Designing a minibinder against a Thermoleophilia glutaredoxin family protein

The binder covers an arginine-rich surface made of a helix, a strand and the loop between them. This surface belongs to the target, a glutaredoxin family protein from a Thermoleophilia bacterium.

Target sequence: MPESPLLTVYTAHNCSLCDDVREVLEPLAPELSLRVEWVHIDGDPELEARWREQIPVGVLEGRRVFKYRVNEHQLRLRIARLRGNP

Starting binder, 92 residues: DDLSELEILDLLDAVNDELDPYFEAFRRALEASGDPDSPEVMREFRASKRRALELTGLSPSRRSLEVILIEMDNNFPYEPSERVYERMRRML

Predicted starting complex, target first:
């Protein structure tokens, strides 16, 4: 299995902020060898209750690292930590 | 103090659930007022800054305060106006 960090992004249909995050992450993920798992909350009562008011939400190694918008610089720093200290 | 930006982020990430209500209150005060210079917005900004420092144990160095400011900005579902950014920086 590849030793790539996993970023889980909770997202939904008809979500312009989610689209914006996708546009940032699509080119960034292969550059950083970052796996991105997109989890749609639509129609799942537990995920809706947990995340609807915060989407898009990024969780990296079990810790929330962004909501609403992703800061590319800060994400790069966090990924670098997982591979070793800067 | 020698903390890197990443080390500061790690401390803030560890307490983000506790900070959310403060950053939310600041955002809501700004939305309700429409004026980043209002006493209510300034009070909520100062409360957010104080709480972040208390929970993390960070010194109020320039770097720590700038990272806290960025985290407050990240709590907006939209990009705040330049005027809001300028005011937030003055309050550091």
């Amino acid at each position: 299995m590849p030793e790539s960090p996993l970023l889980t992004v909770y997202t939904a249909h008809n979500c312009s902020l989610c689209d914006d995050v996708r546009e940032v992450l699509e080119p960034l993920a292969p550059e950083l060898s970052l796996r991105v798992e997109w989890v749609h909350i639509d129609g799942d009562p537990e995920l809706e209750a947990r995340w609807r008011e915060q989407i898009p939400v990024g969780v990296l190694e079990g810790r929330r690292v962004f909501k609403y918008r992703v800061n590319e610089h800060q994400l790069r720093l966090r990924i670098a930590r997982l591979r070793g200290n800067p | 103090d020698d903390l890197s930006e990443l080390e500061i982020l790690d401390l803030l990430d560890a307490v983000n659930d506790e900070l959310d209500p403060y950053f939310e209150a600041f955002r809501r005060a700004l939305e309700a007022s429409g004026d980043p210079d209002s006493p209510e917005v300034m009070r909520e900004f100062r409360a957010s800054k104080r709480r972040a420092l208390e929970l993390t144990g960070l010194s109020p160095s320039r770097r720590s305060l700038e990272v806290i400011l960025i985290e407050m900005d990240n709590n907006f579902p939209y990009e705040p106006s330049e005027r809001v950014y300028e005011r937030m920086r003055r309050m550091l």

At the start, the binder's first helix lies against the target's helix, from His73 to Arg81, and reaches the target's strand at Arg63, Arg64 and Lys67. The binder's third helix and the loop after it meet target Tyr68, Arg69, Gln74 and Arg78. Every structure and binding outcome here comes from computation, not measurement. Each round makes its changes in the current lead, the best binder up to that point.

1. Q: Is the variant with proline 77 to alanine and glutamate 79 to glycine worth synthesizing for tighter binding? A: No, it is predicted to bind worse. In the binder's loop, Pro77 rests on target Tyr68, whereas alanine only grazes it. Position 79 stays at the fringe of target Arg69. Hydrogen bonds from binder Asn74 to target Gln74 and from the binder's Tyr78 backbone to target Arg69 disappear, perhaps because the loop loosens. The starting design remains the lead.

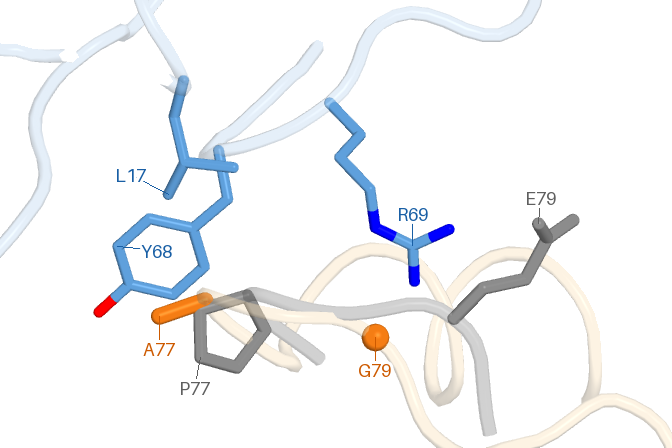
Proline 77 to alanine and glutamate 79 to glycine, with old side chains gray, new ones orange, and target Leu17, Tyr68 and Arg69 blue. These views use one predicted model apiece and draw its polar contacts as dashes; the discussion ignores those that don't recur across predictions.

2. Q: If aspartate 73 were changed to leucine, would binding suffer? A: No, predicted binding actually improves. This third-helix position gives up its salt bridge to target Arg69 but keeps its backbone hydrogen bond there, and binder Glu71 gains a hydrogen bond to target Gln74. Leucine favors helices more than aspartate does and may steady this segment. The variant becomes the current lead.

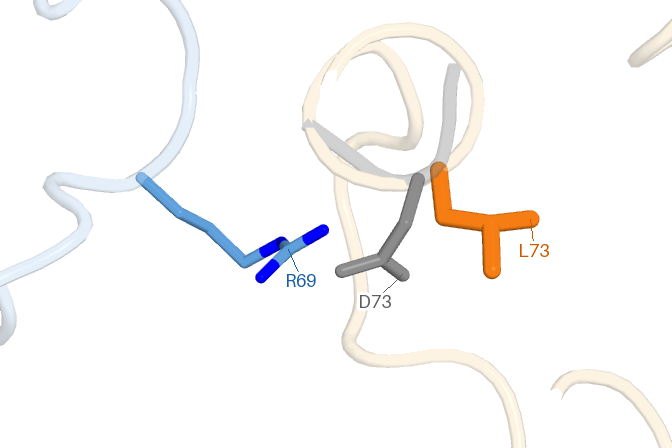
Aspartate 73 to leucine, beside target Arg69.

3. Q: Would you keep or drop glutamate 5 to aspartate with proline 77 to tyrosine? A: Drop it; modelled binding suffers badly. In the first helix, the shorter acid leaves target His73 and Leu77 for a salt bridge with Arg81. The loop's new tyrosine lies against target Leu17 instead of Tyr68, and binder Tyr78 loses its backbone hydrogen bond to target Arg69. Either shift could be responsible.

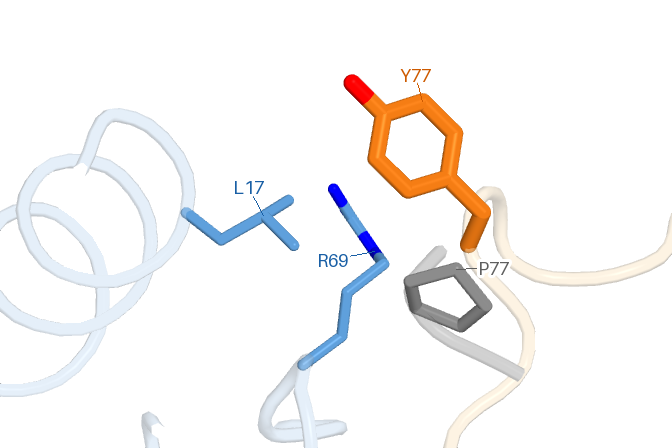
Proline 77 to tyrosine near target Leu17 and Arg69, with the old binder laid onto the new pose.

4. Q: How would aspartate 13 to glutamate and aspartate 17 to glutamate change the interaction? A: Its predicted strength stays about the same. On the first helix, Glu13 keeps the salt bridge to target Arg78 and reaches Val65, while binder Glu17 pairs with target Arg50. Losses may offset these gains: binder Leu9 leaves target Arg78, and binder Asn16 loses its hydrogen bond to target Arg64. Neither change is kept.

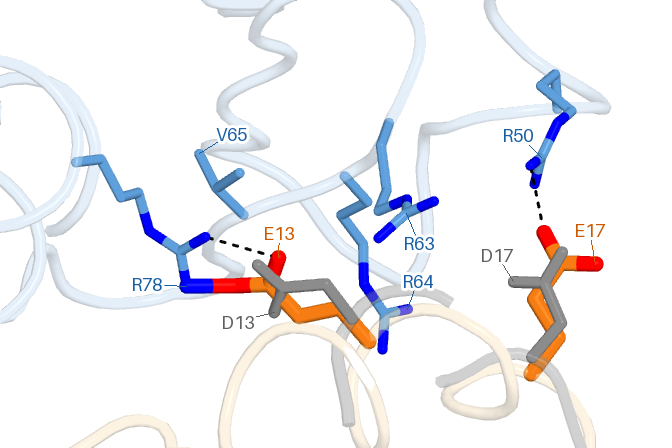
Aspartates 13 and 17 to glutamate, with target Arg50, Arg63, Arg64, Val65 and Arg78.

5. Q: Should I expect glutamate 71 to asparagine and asparagine 75 to serine to boost binding? A: Yes, a boost is predicted. In the third helix, the new Asn71 preserves the hydrogen bond to target Gln74, while Ser75 gives up one to target Lys67. The first helix also sheds contacts with target Arg63, Arg64 and Arg78, so the contacts do not explain the gain. Both changes join Leu73 in the current lead.

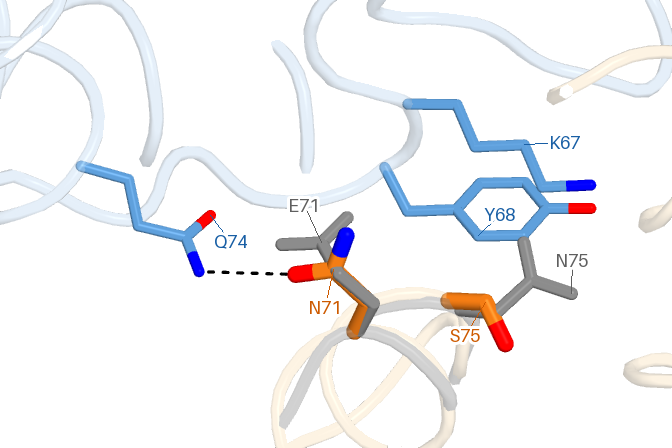
Glutamate 71 to asparagine and asparagine 75 to serine, with target Lys67, Tyr68 and Gln74.

6. Q: Is glutamate 5 to asparagine with aspartate 13 to proline worth synthesizing? A: No, it is expected to bind far worse. In the lead, these first-helix acids hydrogen-bond to target His73 and pair with target Arg78, respectively. The variant cannot be placed reliably on the target. Proline plausibly disrupts the helix as well as removing a charge, though its effect is not isolated. The lead stands.

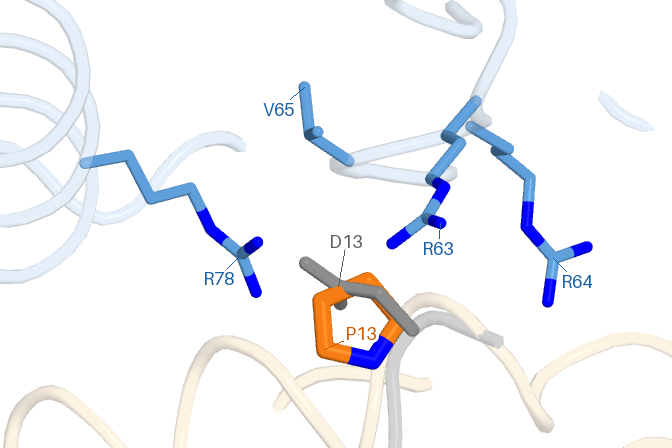
Aspartate 13 to proline, with target Arg63, Arg64, Val65 and Arg78.

7. Q: With leucine 9 to histidine and aspartate 17 to tyrosine, would binding suffer? A: Yes, computed binding suffers severely. Histidine hydrogen-bonds to target Gln74, where leucine makes packing contact, and tyrosine settles against target Arg64. Earlier in this first helix, however, binder Glu5 loses target His73 and Leu77, and binder Leu6 loses target Arg78. The helix may seat less well, and both changes are discarded.

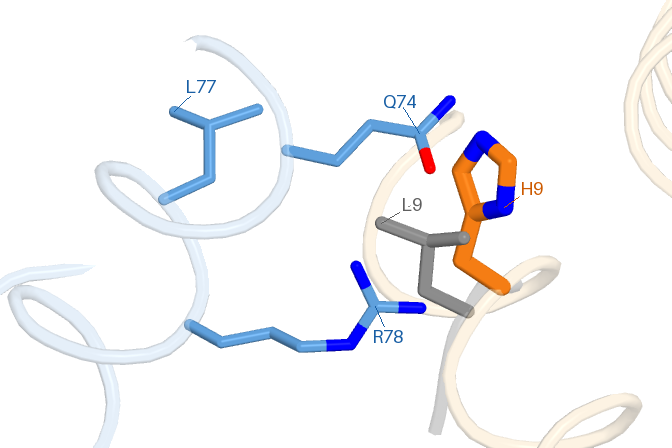
Leucine 9 to histidine, with target Gln74, Leu77 and Arg78.

8. Q: Would you keep or drop phenylalanine 76 to leucine? A: Drop it; predicted binding suffers. This loop residue retains its backbone hydrogen bond to target Arg69, and binder Glu79 even gains a salt bridge to that arginine. The contacts leave the decline unexplained, although the phenyl ring may help shape the loop.

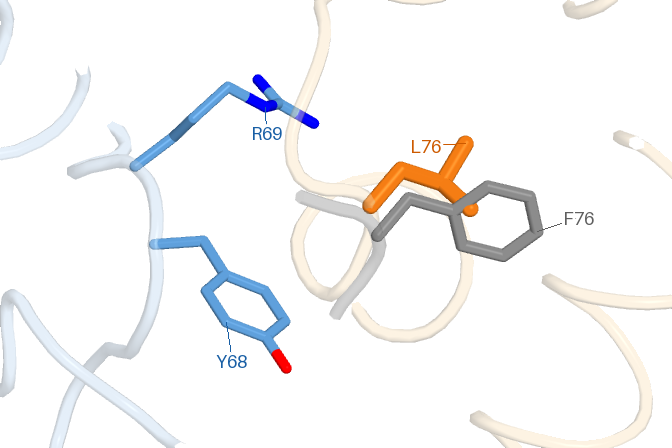
Phenylalanine 76 to leucine, with target Tyr68 and Arg69.

9. Q: How would phenylalanine 76 to tyrosine change the interaction? A: It is predicted to weaken it greatly. The residue's own backbone bond to target Arg69 survives, but that of binder Tyr78 goes. So do binder Asn71's hydrogen bond to target Gln74 and binder Glu24's salt bridge to target Lys67. Together with round 8, this suggests a site that fits phenylalanine closely and accommodates an added hydroxyl poorly. Phe76 stays.

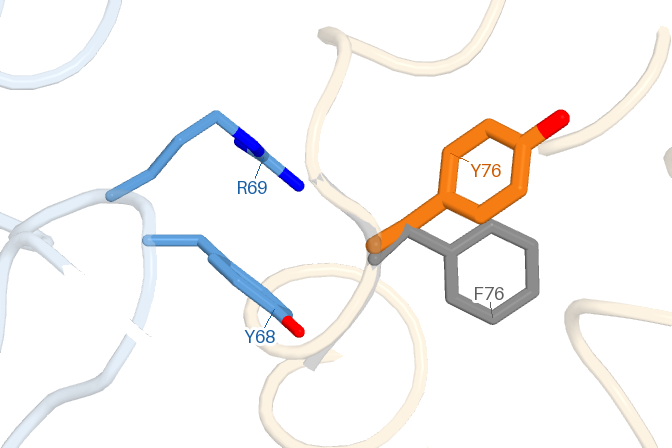
Phenylalanine 76 to tyrosine, with target Tyr68 and Arg69.

10. Q: Should I expect leucine 6 to serine and aspartate 10 to tryptophan to boost binding? A: No, expect about the same modelled binding. On the first helix, serine still touches target Leu77 and Arg81 but loses Arg78. Tryptophan trades the salt bridge with target Arg81 for packing against it and Arg63, plus a backbone hydrogen bond to Arg63. Binder Leu9 gains target Leu77 and Arg78, so new packing may balance the losses. The lead is unchanged.

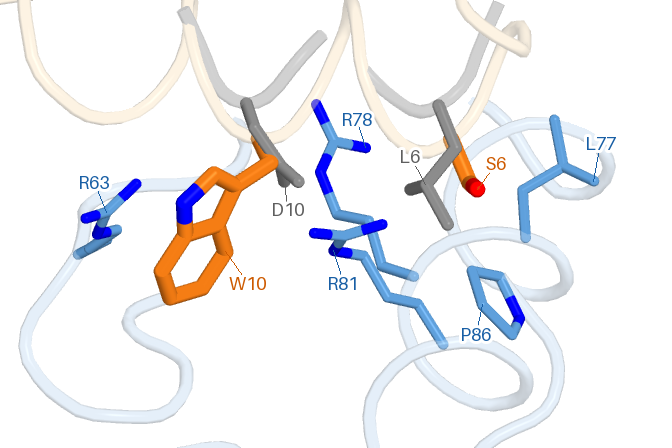
Leucine 6 to serine and aspartate 10 to tryptophan, with target Arg63, Leu77, Arg78 and Arg81.

11. Q: Is leucine 9 to asparagine with asparagine 74 to tyrosine worth making for tighter binding? A: No, it is predicted to bind much worse. First-helix Asn9 hydrogen-bonds to target Gln74 and Arg78, and third-helix Tyr74 turns glancing contact into packing along target residues 69 to 71. Yet binder Leu6 loses target Arg78, and binder Asn71 loses its bond to target Gln74. The new bonds may not repay the cost of taking a polar side chain out of water. Neither change is kept.

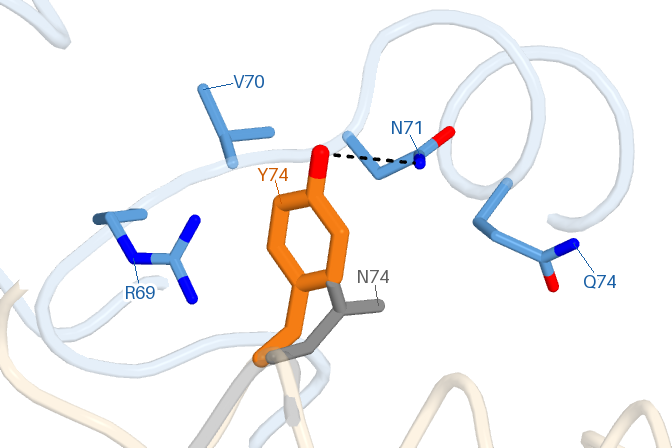
Asparagine 74 to tyrosine, with target Arg69, Val70, Asn71 and Gln74.

12. Q: With leucine 9 to isoleucine and alanine 14 to leucine, would binding suffer? A: Yes, predicted binding falls sharply. Both first-helix positions behave much as before, with 9 against target Gln74 and 14 just brushing target Arg63, so the contacts offer no explanation. Isoleucine's branching near the backbone or the extra bulk at 14 might disturb the helix. The current lead holds.

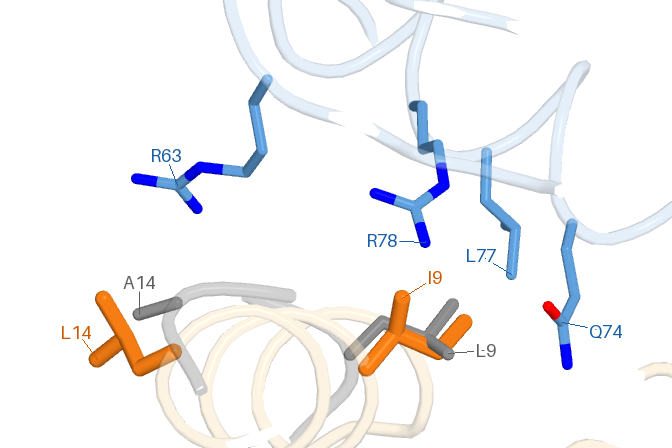
Leucine 9 to isoleucine and alanine 14 to leucine, with target Arg63, Gln74, Leu77 and Arg78.

13. Q: Would you keep or drop leucine 73 to aspartate with glutamate 79 to tryptophan? A: Drop it; computed binding suffers heavily. Aspartate restores the third helix's salt bridge to target Arg69, which loop position 79 still only skims. Binder Glu24, Asn71 and Tyr78 lose their polar links to target Lys67, Gln74 and Arg69, respectively. This agrees with the preference for leucine in round 2, though tryptophan may share the blame.

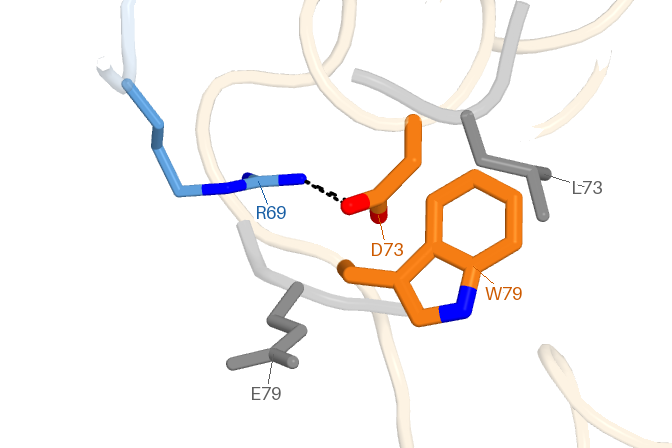
Leucine 73 to aspartate and glutamate 79 to tryptophan, with target Arg69.

14. Q: How would glutamate 5 to threonine and proline 77 to methionine change the interaction? A: They are expected to weaken it. In the first helix, threonine keeps contact with target Leu77 but loses the hydrogen bond to His73. In the loop, methionine touches target Leu17 as well as Tyr68. That extra contact may not make up for the lost bond or for proline's rigidity. The lead stands.

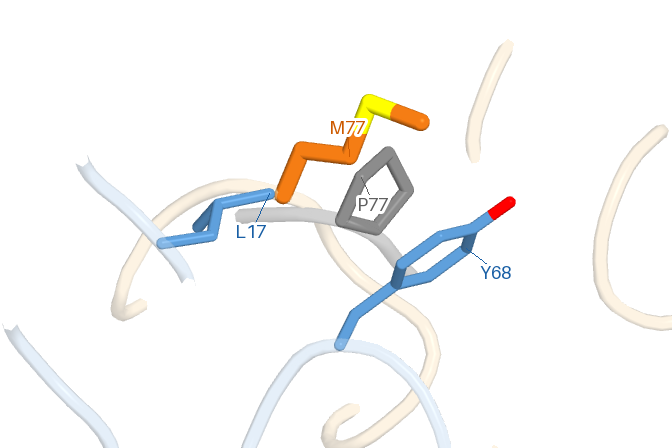
Proline 77 to methionine, with target Leu17 and Tyr68.

15. Q: Should I expect leucine 6 to alanine and aspartate 17 to leucine to boost binding? A: Yes, the prediction is a boost. Position 6 leaves target Leu77 and Arg78 but keeps Arg81, while position 17, farther along the first helix, still only grazes target Arg64. Binder Leu9 takes up the packing against target Leu77 and Arg78, and binder Asp10 gains a salt bridge to target Arg63, although binder Asn71 loses its bond to target Gln74. Alanine may let the helix settle, or leucine may stabilize it. Both enter the current lead.

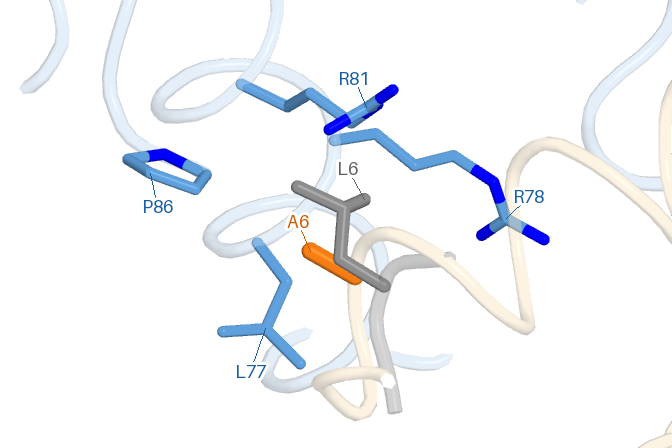
Leucine 6 to alanine, with target Leu77, Arg78, Arg81 and Pro86.

16. Q: Is phenylalanine 76 to isoleucine with glutamate 79 to isoleucine worth synthesizing? A: No, its modelled binding is worse. Loop position 76 keeps its backbone hydrogen bond to target Arg69, and position 79 now lies against that arginine. The contacts show no clear cause, but the result fits the earlier cost of replacing Phe76. Both changes are dropped.

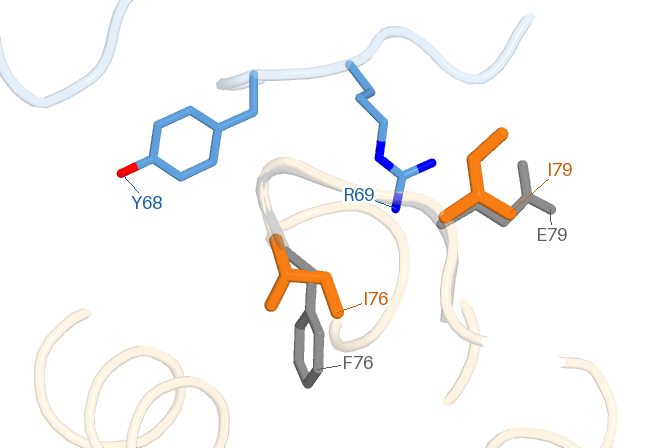
Phenylalanine 76 and glutamate 79 to isoleucine, with target Tyr68 and Arg69.

17. Q: With asparagine 16 to glutamate and proline 77 to tyrosine, would binding suffer? A: Yes, a large loss is predicted. In the lead, first-helix Asn16 hydrogen-bonds to the backbone of target Arg64, and the loop's Pro77 rests on target Tyr68. The variant has no dependable modelled position, possibly because both regions are disturbed at once. The lead is retained.

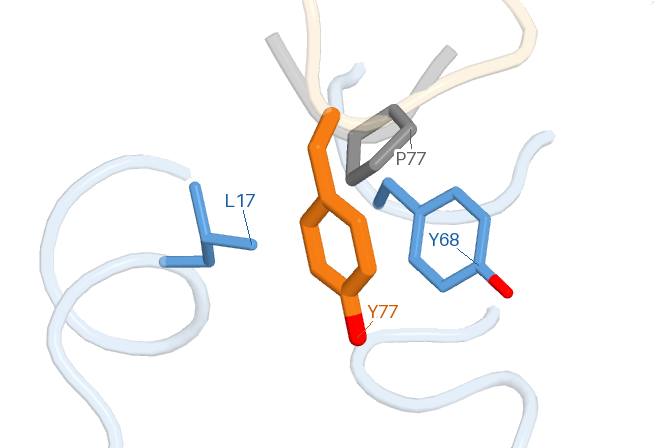
Proline 77 to tyrosine, with target Leu17 and Tyr68.

18. Q: Would you keep or drop glutamate 44 to alanine with arginine 90 to alanine? A: Either way; predicted binding hardly shifts. These positions, in the second and fourth helices, make no lasting contact with the target before or after, which probably explains the indifference. The lead keeps its original residues.

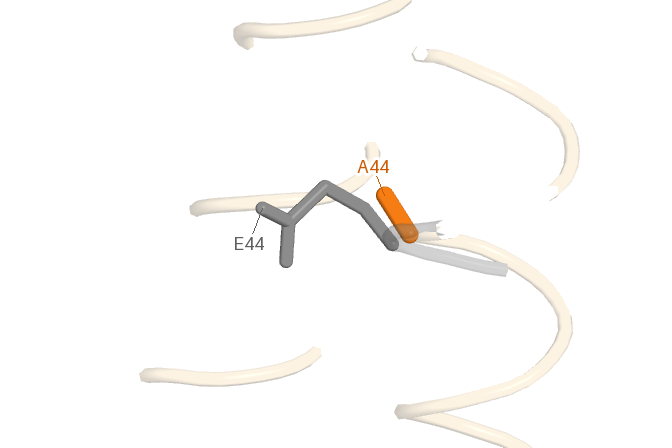
Glutamate 44 to alanine, with no target residue near enough to draw.

19. Q: How would asparagine 16 to tyrosine and serine 75 to phenylalanine change the interaction? A: They are predicted to weaken it drastically. Tyrosine replaces the first-helix amide that bonds to the backbone of target Arg64, and phenylalanine replaces a small third-helix residue close to target Lys67 and Tyr68. No trustworthy arrangement of the complex emerges, so crowding by the rings is only a guess. Neither is kept.

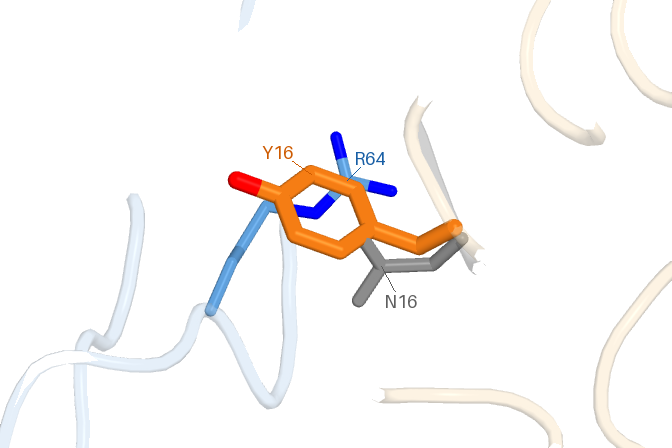
Asparagine 16 to tyrosine near target Arg64, with the variant laid onto the earlier design's pose.

The best design overall is the lead from round 15. It carries leucine 6 to alanine, aspartate 17 to leucine, glutamate 71 to asparagine, aspartate 73 to leucine and asparagine 75 to serine. Its predicted binding is far better than that of the starting design, and its interface is modelled with confidence.

Final sequence: DDLSEAEILDLLDAVNLELDPYFEAFRRALEASGDPDSPEVMREFRASKRRALELTGLSPSRRSLEVILINMLNSFPYEPSERVYERMRRML

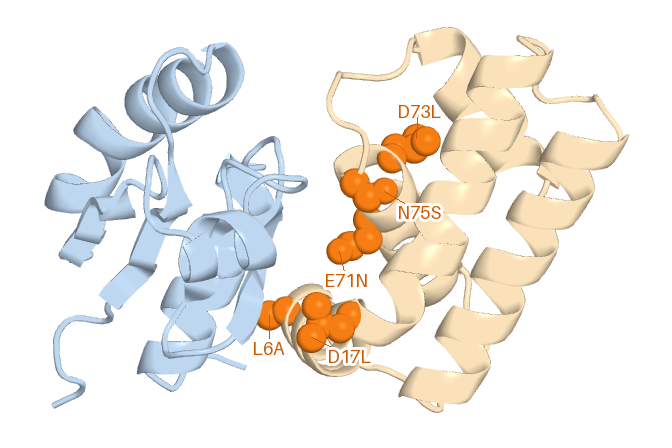
The whole final complex, with the target pale blue, the binder pale orange and the side chains that differ from the start as orange spheres.

Against this target, the predictions favor a first helix that combines acids with close nonpolar packing. Binder Asp10 pairs with target Arg63 and Arg81, binder Asp13 with target Arg78, and binder Asp20 with target Arg64 and Lys67. Binder Leu9 lies across target Gln74, Leu77 and Arg78, while binder Glu5 and Asn16 hydrogen-bond to target His73 and the Arg64 backbone. Every replacement at binder positions 5, 9 and 16 fares worse, though always alongside a second change. Binder position 6 can be small, and 17 need not be acidic.

Around target Arg69, the predictions favor backbone hydrogen bonds from binder positions 73, 76 and 78. Single changes support leucine over aspartate at 73, and phenylalanine over leucine or tyrosine at 76. Paired changes point to keeping binder Pro77 against target Tyr68, and binder Asn74 supplies a hydrogen bond to target Gln74.

The predictions argue against proline in the middle of the first helix and against changes that cost binder Tyr78 its backbone bond. They also discourage adding a salt bridge or a larger side chain just to gain a contact: even on this positively charged surface, preserving the fit of the binder's helix and loop appears to matter more.